Substitutions in a minibinder against PhoU

The target is the phosphate-specific transport system accessory protein PhoU from Acidobacteriota. Its site is almost entirely helical, with an acidic patch and a hydrophobic stretch bordered by basic side chains. The binder has 82 residues and three helices. All structures and outcomes here are computed, and none reflects a measured affinity.

Target sequence: MERRFEQDLESLAERVQHLGGLVERAIGRSIRALVERDEAAARAVIEGDAEIDAVELEIDQLAMQILARYQLAGRDLRFVTTAMKITPDLERIADHAVNVSERALEMLQEPPLKAVVDLKVMARRAQEMVRAALDAFVRRDAEAARAVIQMDDEVDAMTVNLFRSLLSYMLEDPKTITRSIRLTFTGKYFERIADQAVNIAELIVYMVEGRVIKHAQASPPAG

Starting binder: SPPLRPGRTPEAQARMQKEFLGDFFDMLREFSKEYPPEFSRKVSALIDEYKRKLAKAETVADVERLKEEFAEGFARIIYEFQ

Folding the sequences together gives this model.
């Protein structure tokens, strides 16, 4: 009984990590498609949605089986329910990677822009945040999850710097305006991926600590 | 039962794209305040026009059309600012 229960929880964690790996790969392929003008990478992201959907269904089914099979309470209940709550955020991250890949395909019809290199740094940071959030989930590590939340400020700053850089390109060379505007939309997609990683990290803090911290009502304890 | 993913319906996709473009407009308006008032006012006026049009958009195709029209209007503001 206890060994089977622990094996079922480990299987659930492994499936969530697997889904995270698929989503991380989609992010990496989407920026490669854009930066390296890799049509095959873009199409792989767009076509890979079915596998992500299938793994999401597996996670939901496994979580429901665990809930039906065992009397869960406290930390273990929160772990299983958090696994189910993470999947919609991972799905939205995958959707953003598809959107980036679709923009990469459109941009193949136009001359390349060097400004796309600035997006590579944003994409890698967003990918790191997703990986770190899922590692924190498996390890049940609230401090690691808090570190992910702190990384959002860097992505916000990168977004502003991208806008500033792209506008400078547009002012210096009007031929780049349409392509530069499309890159600002693309940068916003990576900012949205980072936002979803923060949402996942917030779920993990709740999973570990067992309480909702309400913004306006919470006062830090004295001490 | 067969899952219909709520985020995959045409209506949900349109709503997501409208929210995305609205957020982009808000960011661009704030960013434009770092530039001379003539530029900032023209960008803000364009954003106001397109936010009104966006409120009426019903499909992903509507939103994509508005993105392209906005880009053309923004390009004209840049040409005039030079």
């Amino acid at each position: 009984m206890e060994r089977r229960f622990e094996q079922d929880l480990e299987s659930l964690a492994e499936r969530v990590q697997h889904l995270g790996g698929l989503v991380e790969r989609a992010i990496g392929r989407s920026i490669r498609a854009l930066v390296e003008r890799d049509e095959a990478a873009a199409r792989a992201v767009i076509e890979g949605d079915a596998e992500i959907d299938a793994v999401e269904l597996e996670i939901d089914q496994l979580a429901m089986q665990i809930l039906a099979r065992y009397q869960l309470a406290g930390r273990d209940l929160r772990f299983v329910t958090t696994a189910m709550k993470i999947t919609p955020d991972l799905e939205r991250i995958a959707d953003h990677a598809v959107n980036v890949s679709e923009r990469a395909l459109e941009m193949l019809q136009e001359p390349p822009l060097k400004a796309v290199v600035d997006l590579k740094v944003m994409a890698r940071r967003a990918q790191e945040m997703v990986r770190a959030a899922l590692d924190a989930f498996v390890r049940r590590d609230a401090e690691a999850a808090r570190a992910v939340i702190q990384m959002d400020d860097e992505v916000d700053a990168m977004t502003v710097n991208l806008f500033r850089s792209l506008l400078s390109y547009m002012l210096e060379d009007p031929k780049t305006i349409t392509r530069s505007i499309r890159l600002t939309f693309t940068g916003k997609y990576f900012e949205r991926i980072a936002d979803q990683a923060v949402n996942i990290a917030e779920l993990i803090v709740y999973m570990v600590e067992g309480r909702v911290i309400k913004h306006a009502q919470a006062s830090p304890p004295a001490g | 039962s067969p899952p219909l993913r709520p985020g995959r319906t045409p209506e949900a996709q349109a709503r997501m794209q409208k929210e995305f473009l609205g957020d982009f407009f808000d960011m661009l308006r704030e960013f434009s305040k770092e530039y001379p008032p003539e530029f900032s006012r023209k960008v803000s006026a364009l954003i106001d026009e397109y936010k009104r049009k966006l409120a009426k958009a019903e499909t992903v195709a509507d939103v994509e059309r508005l993105k392209e029209e906005f880009a053309e209007g923004f390009a004209r503001i840049i040409y005039e600012f030079q």

Each candidate is built on the incumbent, the best design so far, and compared with it. Substitutions always refer to the binder.

The first candidate carries Arg5Ser and Phe24Leu, and is predicted to bind far worse. In the incumbent, loop residue Arg5 forms salt bridges with target Asp53 and Glu91, while Phe24 in helix 1 lies against target Phe163, Thr184 and Phe185. The candidate has no reliable pose, so the lost charge and the lost ring cannot be weighed separately.

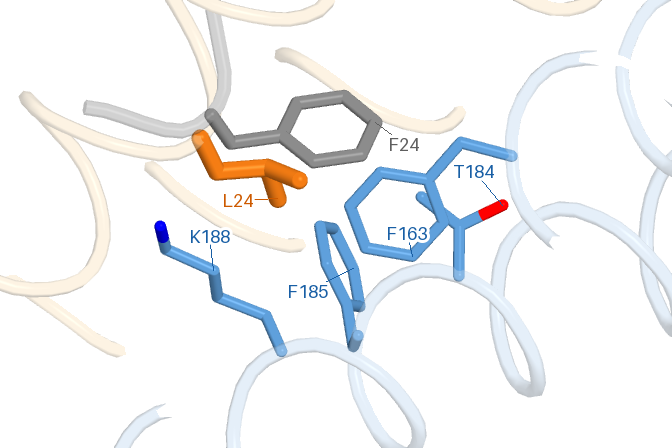
Phe24Leu beside target Phe163, Thr184, Phe185 and Lys188, with the old side chain gray, the new one orange and target residues blue. Only one of the repeated predictions is pictured each time, with dashes for its possible hydrogen bonds; some don't hold up in repeat predictions, and the text doesn't count them.

After Phe20Lys and Ala71Val, predicted affinity is much lower, again without a trustworthy pose. Phe20 in helix 1 had rested on target Phe185, Lys188 and Tyr189, and Ala71 in helix 3 on Ile181. A lysine may be repelled by the target's Lys188 and Arg192, though the valine could also contribute.

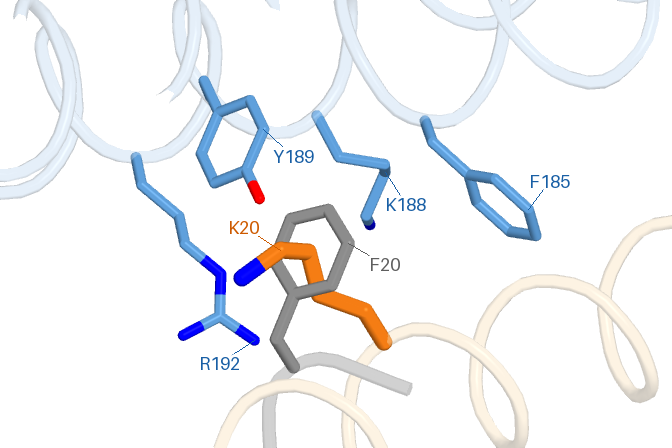
Phe20Lys with target Phe185, Lys188, Tyr189 and Arg192.

According to the structural model, Met27Gln sharply decreases predicted binding. The methionine, in helix 1, fits against target Thr159, Phe163 and Lys188. The candidate cannot be placed with confidence, which suggests that the starting arrangement depends on nonpolar packing that an amide supplies poorly.

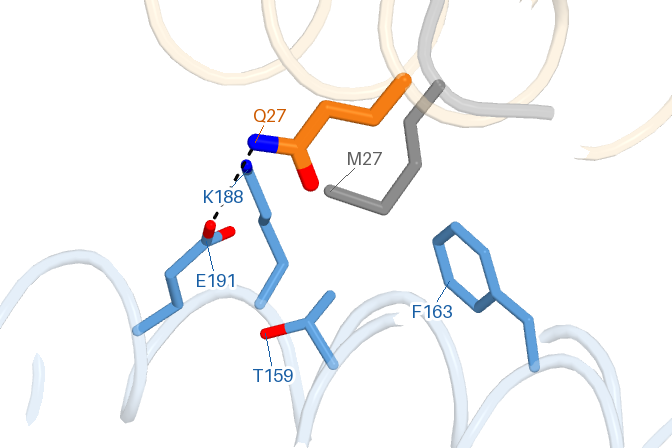
Met27Gln with target Thr159, Phe163, Lys188 and Glu191.

Predicted affinity after Ser44Ala and Ala71Ile stands above that of the incumbent. Position 44, in helix 2, has no lasting target contact in either form. Ile71 keeps target Ile181 and also reaches Phe185, while binder Arg5 loses its bridge to Glu91. The added hydrophobic contact might help, but neither substitution is isolated. Both are carried forward.

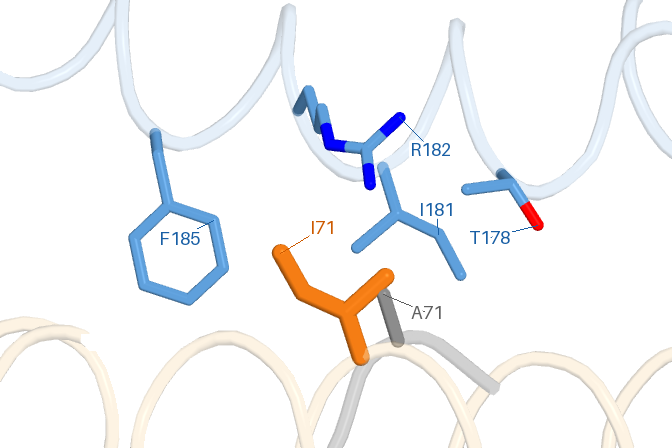
Ala71Ile with target Thr178, Ile181, Arg182 and Phe185.

With Gln82Arg at the binder's C-terminus, predicted binding goes up. Like the glutamine, the arginine touches target Leu171 and hydrogen-bonds to its backbone, but it also extends to Pro174. Its longer reach probably covers more of this edge of the site. Arg82 joins the incumbent.

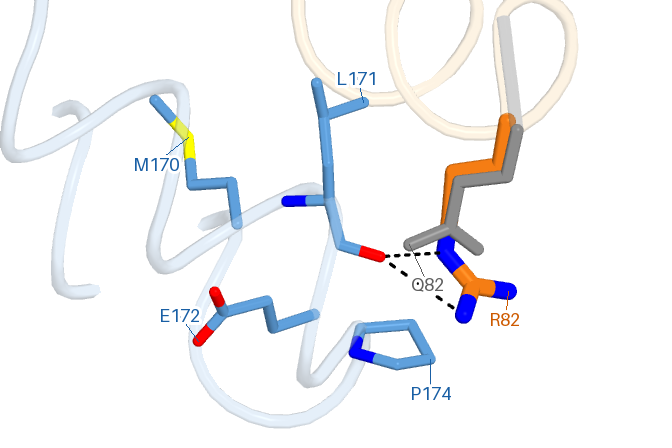
Gln82Arg with target Met170, Leu171, Glu172 and Pro174.

With Phe70Tyr in helix 3, the binder is predicted to bind better. The phenylalanine only grazes target Phe185, whereas the tyrosine settles against it. Binder Phe39 also gains contact with target Leu167, and Ile71 with Arg182. No target hydrogen bond appears for the hydroxyl, so improved seating is the likelier explanation. Tyr70 is kept.

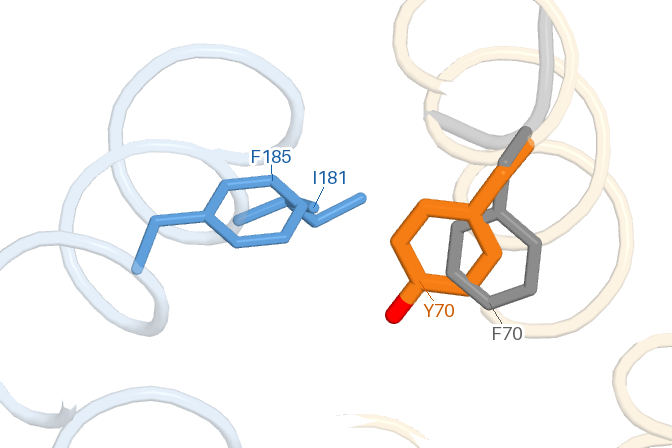
Phe70Tyr with target Ile181 and Phe185.

After Ile71Ala, predicted affinity is about the same. The alanine retains target Ile181 but gives up Arg182 and Phe185, and binder Glu68 loses its salt bridge to Arg182. New contacts from binder Met16 to target Asp95 and Phe20 to Phe185 may compensate. Bulk at position 71 appears dispensable in this background, and the incumbent keeps Ile71.

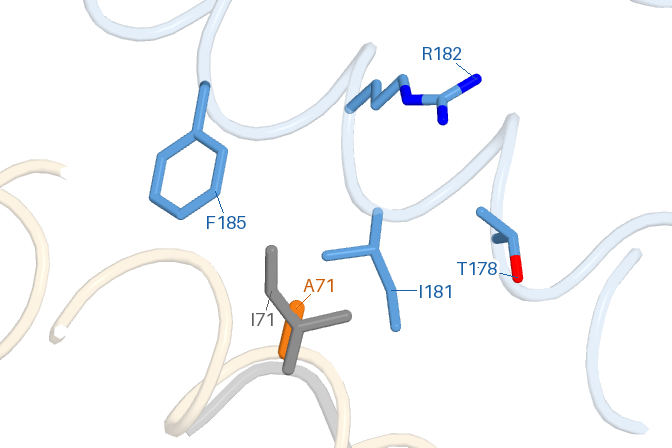
Ile71Ala with target Thr178, Ile181, Arg182 and Phe185.

Met27Arg with Ile71Ala decreases modelled binding. Since Ile71Ala alone changes little, suspicion falls on the arginine. It keeps target Phe163 and forms a salt bridge with Glu191, but loses the methionine's packing against Thr159 and Lys188 and brings a positive charge close to that lysine. Ala71 now only brushes target Ile181. The incumbent stays.

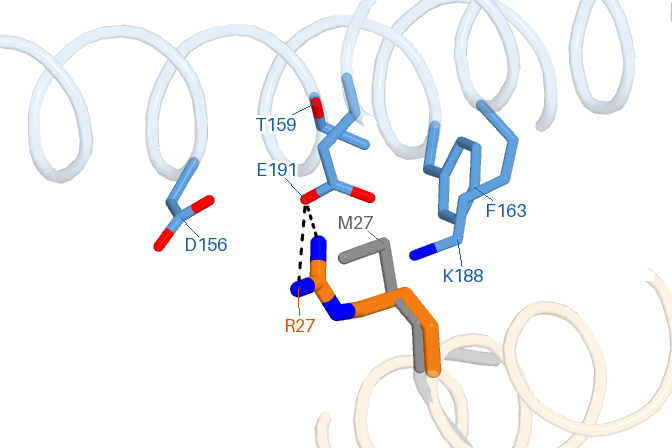
Met27Arg with target Asp156, Thr159, Phe163, Lys188 and Glu191.

Predicted affinity after Phe24Glu, Phe74Ile and Ile78Met stands far below that of the incumbent. Glu24 hydrogen-bonds to target Thr184, but puts a carboxylate against Phe163 and Phe185 where an aromatic ring had been. In helix 3, Ile74 keeps target Ile181, and Met78 trades Ile181 for Leu171. Binder Arg8 also loses salt bridges to the acidic patch as Arg5 gains some. Burying the charge is a plausible cost, though it is not tested alone.

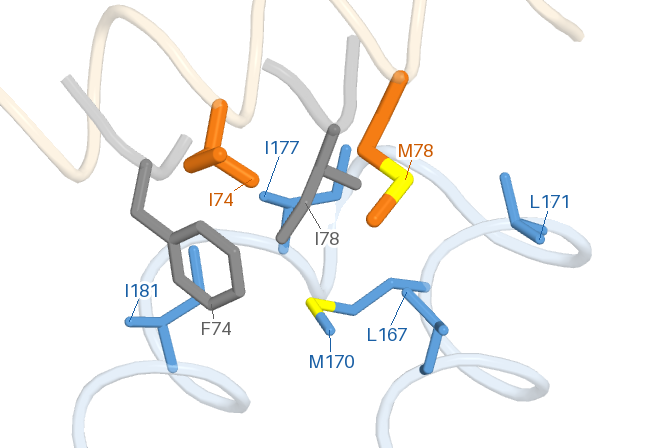
Ile78Met and Phe74Ile with target Leu167, Met170, Leu171, Ile177 and Ile181.

With Val60Asp, Tyr70Phe and Phe81Glu, all in helix 3, predicted binding is down steeply. Position 60 stays clear of the target, Phe70 loses the tyrosine's contact with target Phe185, and Glu81 replaces a ring with a charge against Leu171. Undoing the earlier gain and mismatching a nonpolar surface may both matter, and the aspartate could affect the binder's own fold.

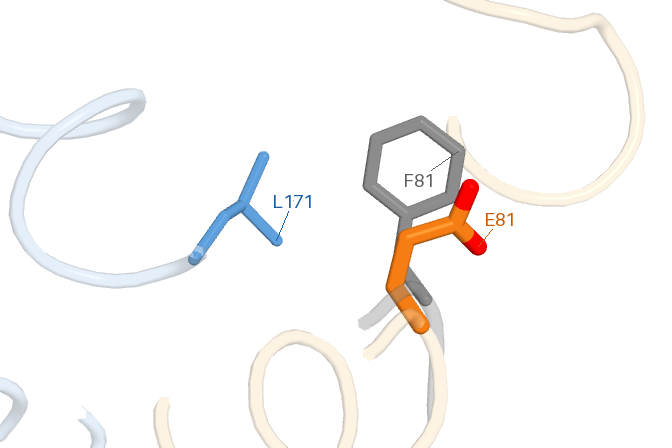
Phe81Glu with target Leu171.

With Phe31Pro and Arg82Asp in place, the binder is expected to bind far worse. Phe31 lies on target Phe163, Arg164 and Leu167, which the proline hardly reaches, and proline is also likely to disturb helix 1. Asp82 loses the backbone hydrogen bond to target Leu171 and the contact with Pro174. Either loss could account for the drop.

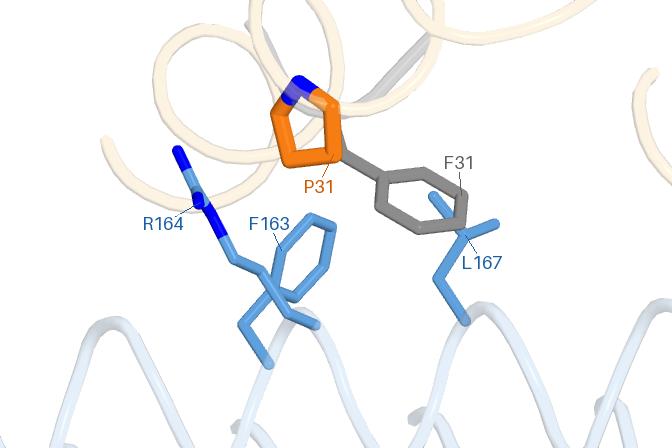
Phe31Pro with target Phe163, Arg164 and Leu167, the old binder overlaid on the new pose.

After Met27Arg, Lys67Ile and Ile71Ala, predicted affinity is higher. Lys67, in helix 3, touched target Phe185 but sat near the like charge of Arg103. Ile67 removes that charge and nestles against Thr178, Ile181 and Phe185. The pose shifts: Ala71 moves to target Ile177 and Thr178, Arg27 keeps only Phe163, and Arg5 takes over from Arg8 at target Asp49.

The other two substitutions together lower predicted binding on the same incumbent, so Lys67Ile makes the difference in this combination. It probably suits the hydrophobic surface better, and the shift also ends Arg27's close approach to target Lys188. All three are carried forward.

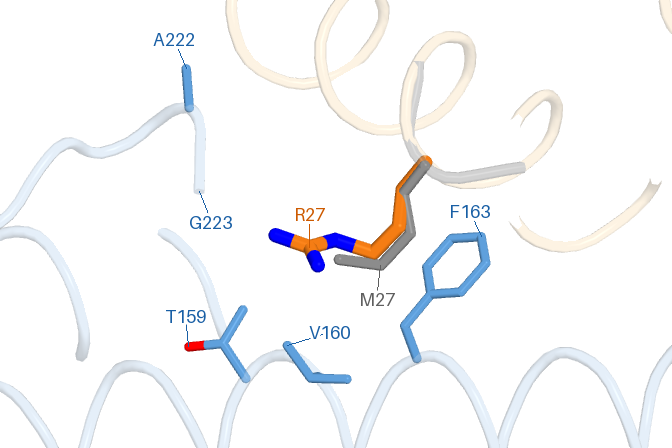
Met27Arg with target Thr159, Val160 and Phe163, the old binder overlaid on the new pose.

Arg5Asn with Glu68Leu leaves computed binding essentially unaffected. Arg5's salt bridges to target Asp49, Asp53, Glu91 and Asp95 give way to asparagine hydrogen bonds with Glu91 and Asp95. Leu68, in helix 3, loses the bridge to target Arg182 and makes only glancing contact there. These bridges seem replaceable in this pose, perhaps because water competes for the charges. Neither substitution is kept.

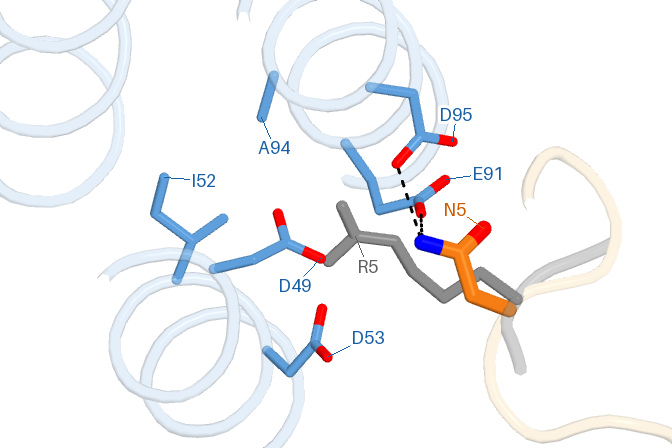
Arg5Asn with target Asp49, Asp53, Glu91 and Asp95.

Predicted affinity after Phe20Asn stands roughly level with that of the incumbent. The ring had packed against target Phe185, Lys188, Tyr189 and Arg192. The asparagine keeps Phe185 and hydrogen-bonds to Tyr189 and Arg192, so neutral polar contacts apparently can stand in for some packing here. Phe20 remains.

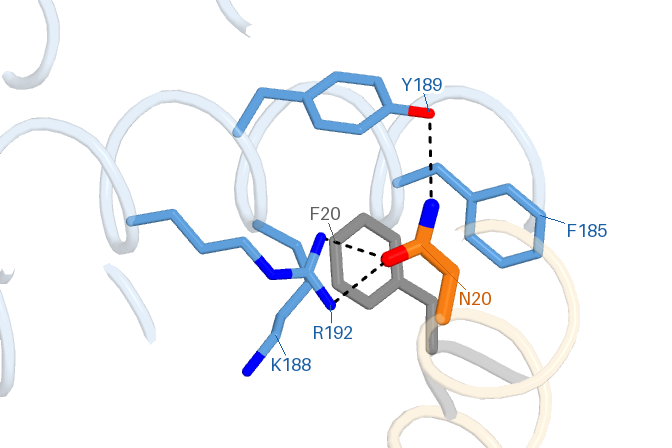
Phe20Asn with target Phe185, Lys188, Tyr189 and Arg192.

With Arg27Leu, predicted binding is about flat. Both side chains contact only target Phe163, suggesting that in the shifted pose this position offers a little packing and its charge matters little. The incumbent keeps Arg27.

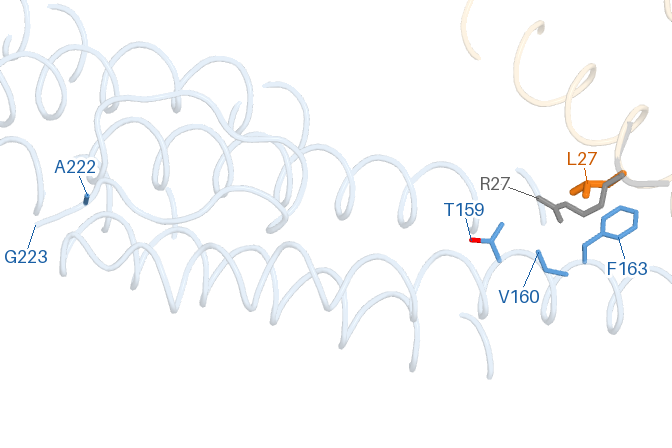
Arg27Leu with target Thr159, Val160 and Phe163.

With Asp23Glu in helix 1, the binder is expected to bind about the same. The aspartate lies against target Lys188 and forms a salt bridge with it. The longer glutamate bridges to both Lys188 and Arg192 but loses the packing, with no evident net benefit. Asp23 stays.

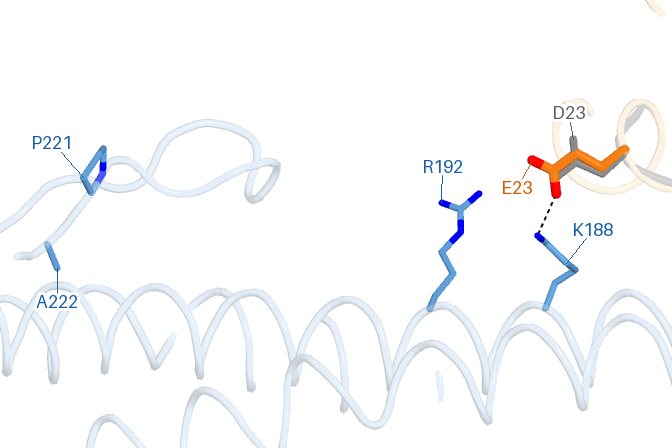
Asp23Glu with target Lys188, Arg192, Pro221 and Ala222.

The best design is therefore the candidate that introduced Lys67Ile. It differs from the start by Met27Arg, Ser44Ala, Lys67Ile, Phe70Tyr and Gln82Arg, with position 71 back at alanine. Its interface is modelled with confidence, and it is predicted to bind far better than the starting binder.

Final binder: SPPLRPGRTPEAQARMQKEFLGDFFDRLREFSKEYPPEFSRKVAALIDEYKRKLAKAETVADVERLIEEYAEGFARIIYEFR

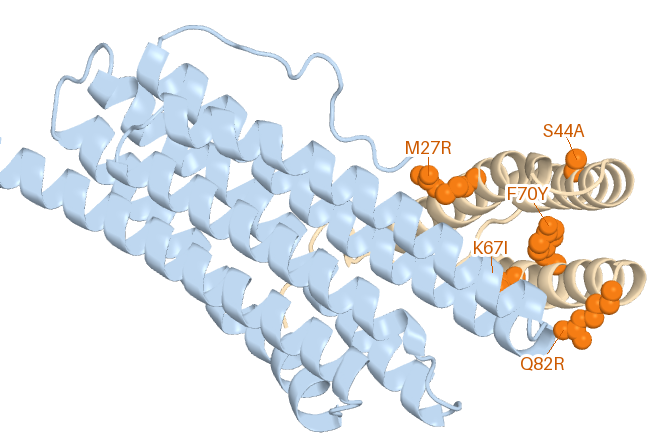
The final complex, with the target pale blue, the binder pale orange and side chains that differ from the start as orange spheres.

The predictions favor nonpolar coverage of the target's surface from Phe163 to Phe185. Binder Phe24, Leu28 and Phe31 gather around target Phe163, Ile67 covers Thr178, Ile181 and Phe185, and Phe74 and Ile78 continue the contact toward Leu167, Leu171 and Ile177. The case for a hydrophobic residue at 67 is the most direct, since the rings at 24, 31 and 74 are changed only alongside other positions. Tyrosine is favored at 70, although its gain comes before the pose shift, and arginine at 82, where it reaches the target backbone at Leu171 and Glu172. Alanine suffices at 71.

Around this core, the models pair binder Arg5 with the acidic patch, and binder Asp23, Glu34 and Glu68 with target Lys188, Arg164 and Arg182, respectively, though additional salt bridges do not reliably improve predicted binding. Position 20 accepts phenylalanine or asparagine in the final pose. Position 27 accepts arginine or leucine there, but prefers methionine to glutamine or arginine before the shift.

The predictions argue against positive binder charges close to target Arg103 or Lys188. More tentatively, because these changes come in groups, they also discourage acidic residues at 24, 81 and 82, and proline within helix 1.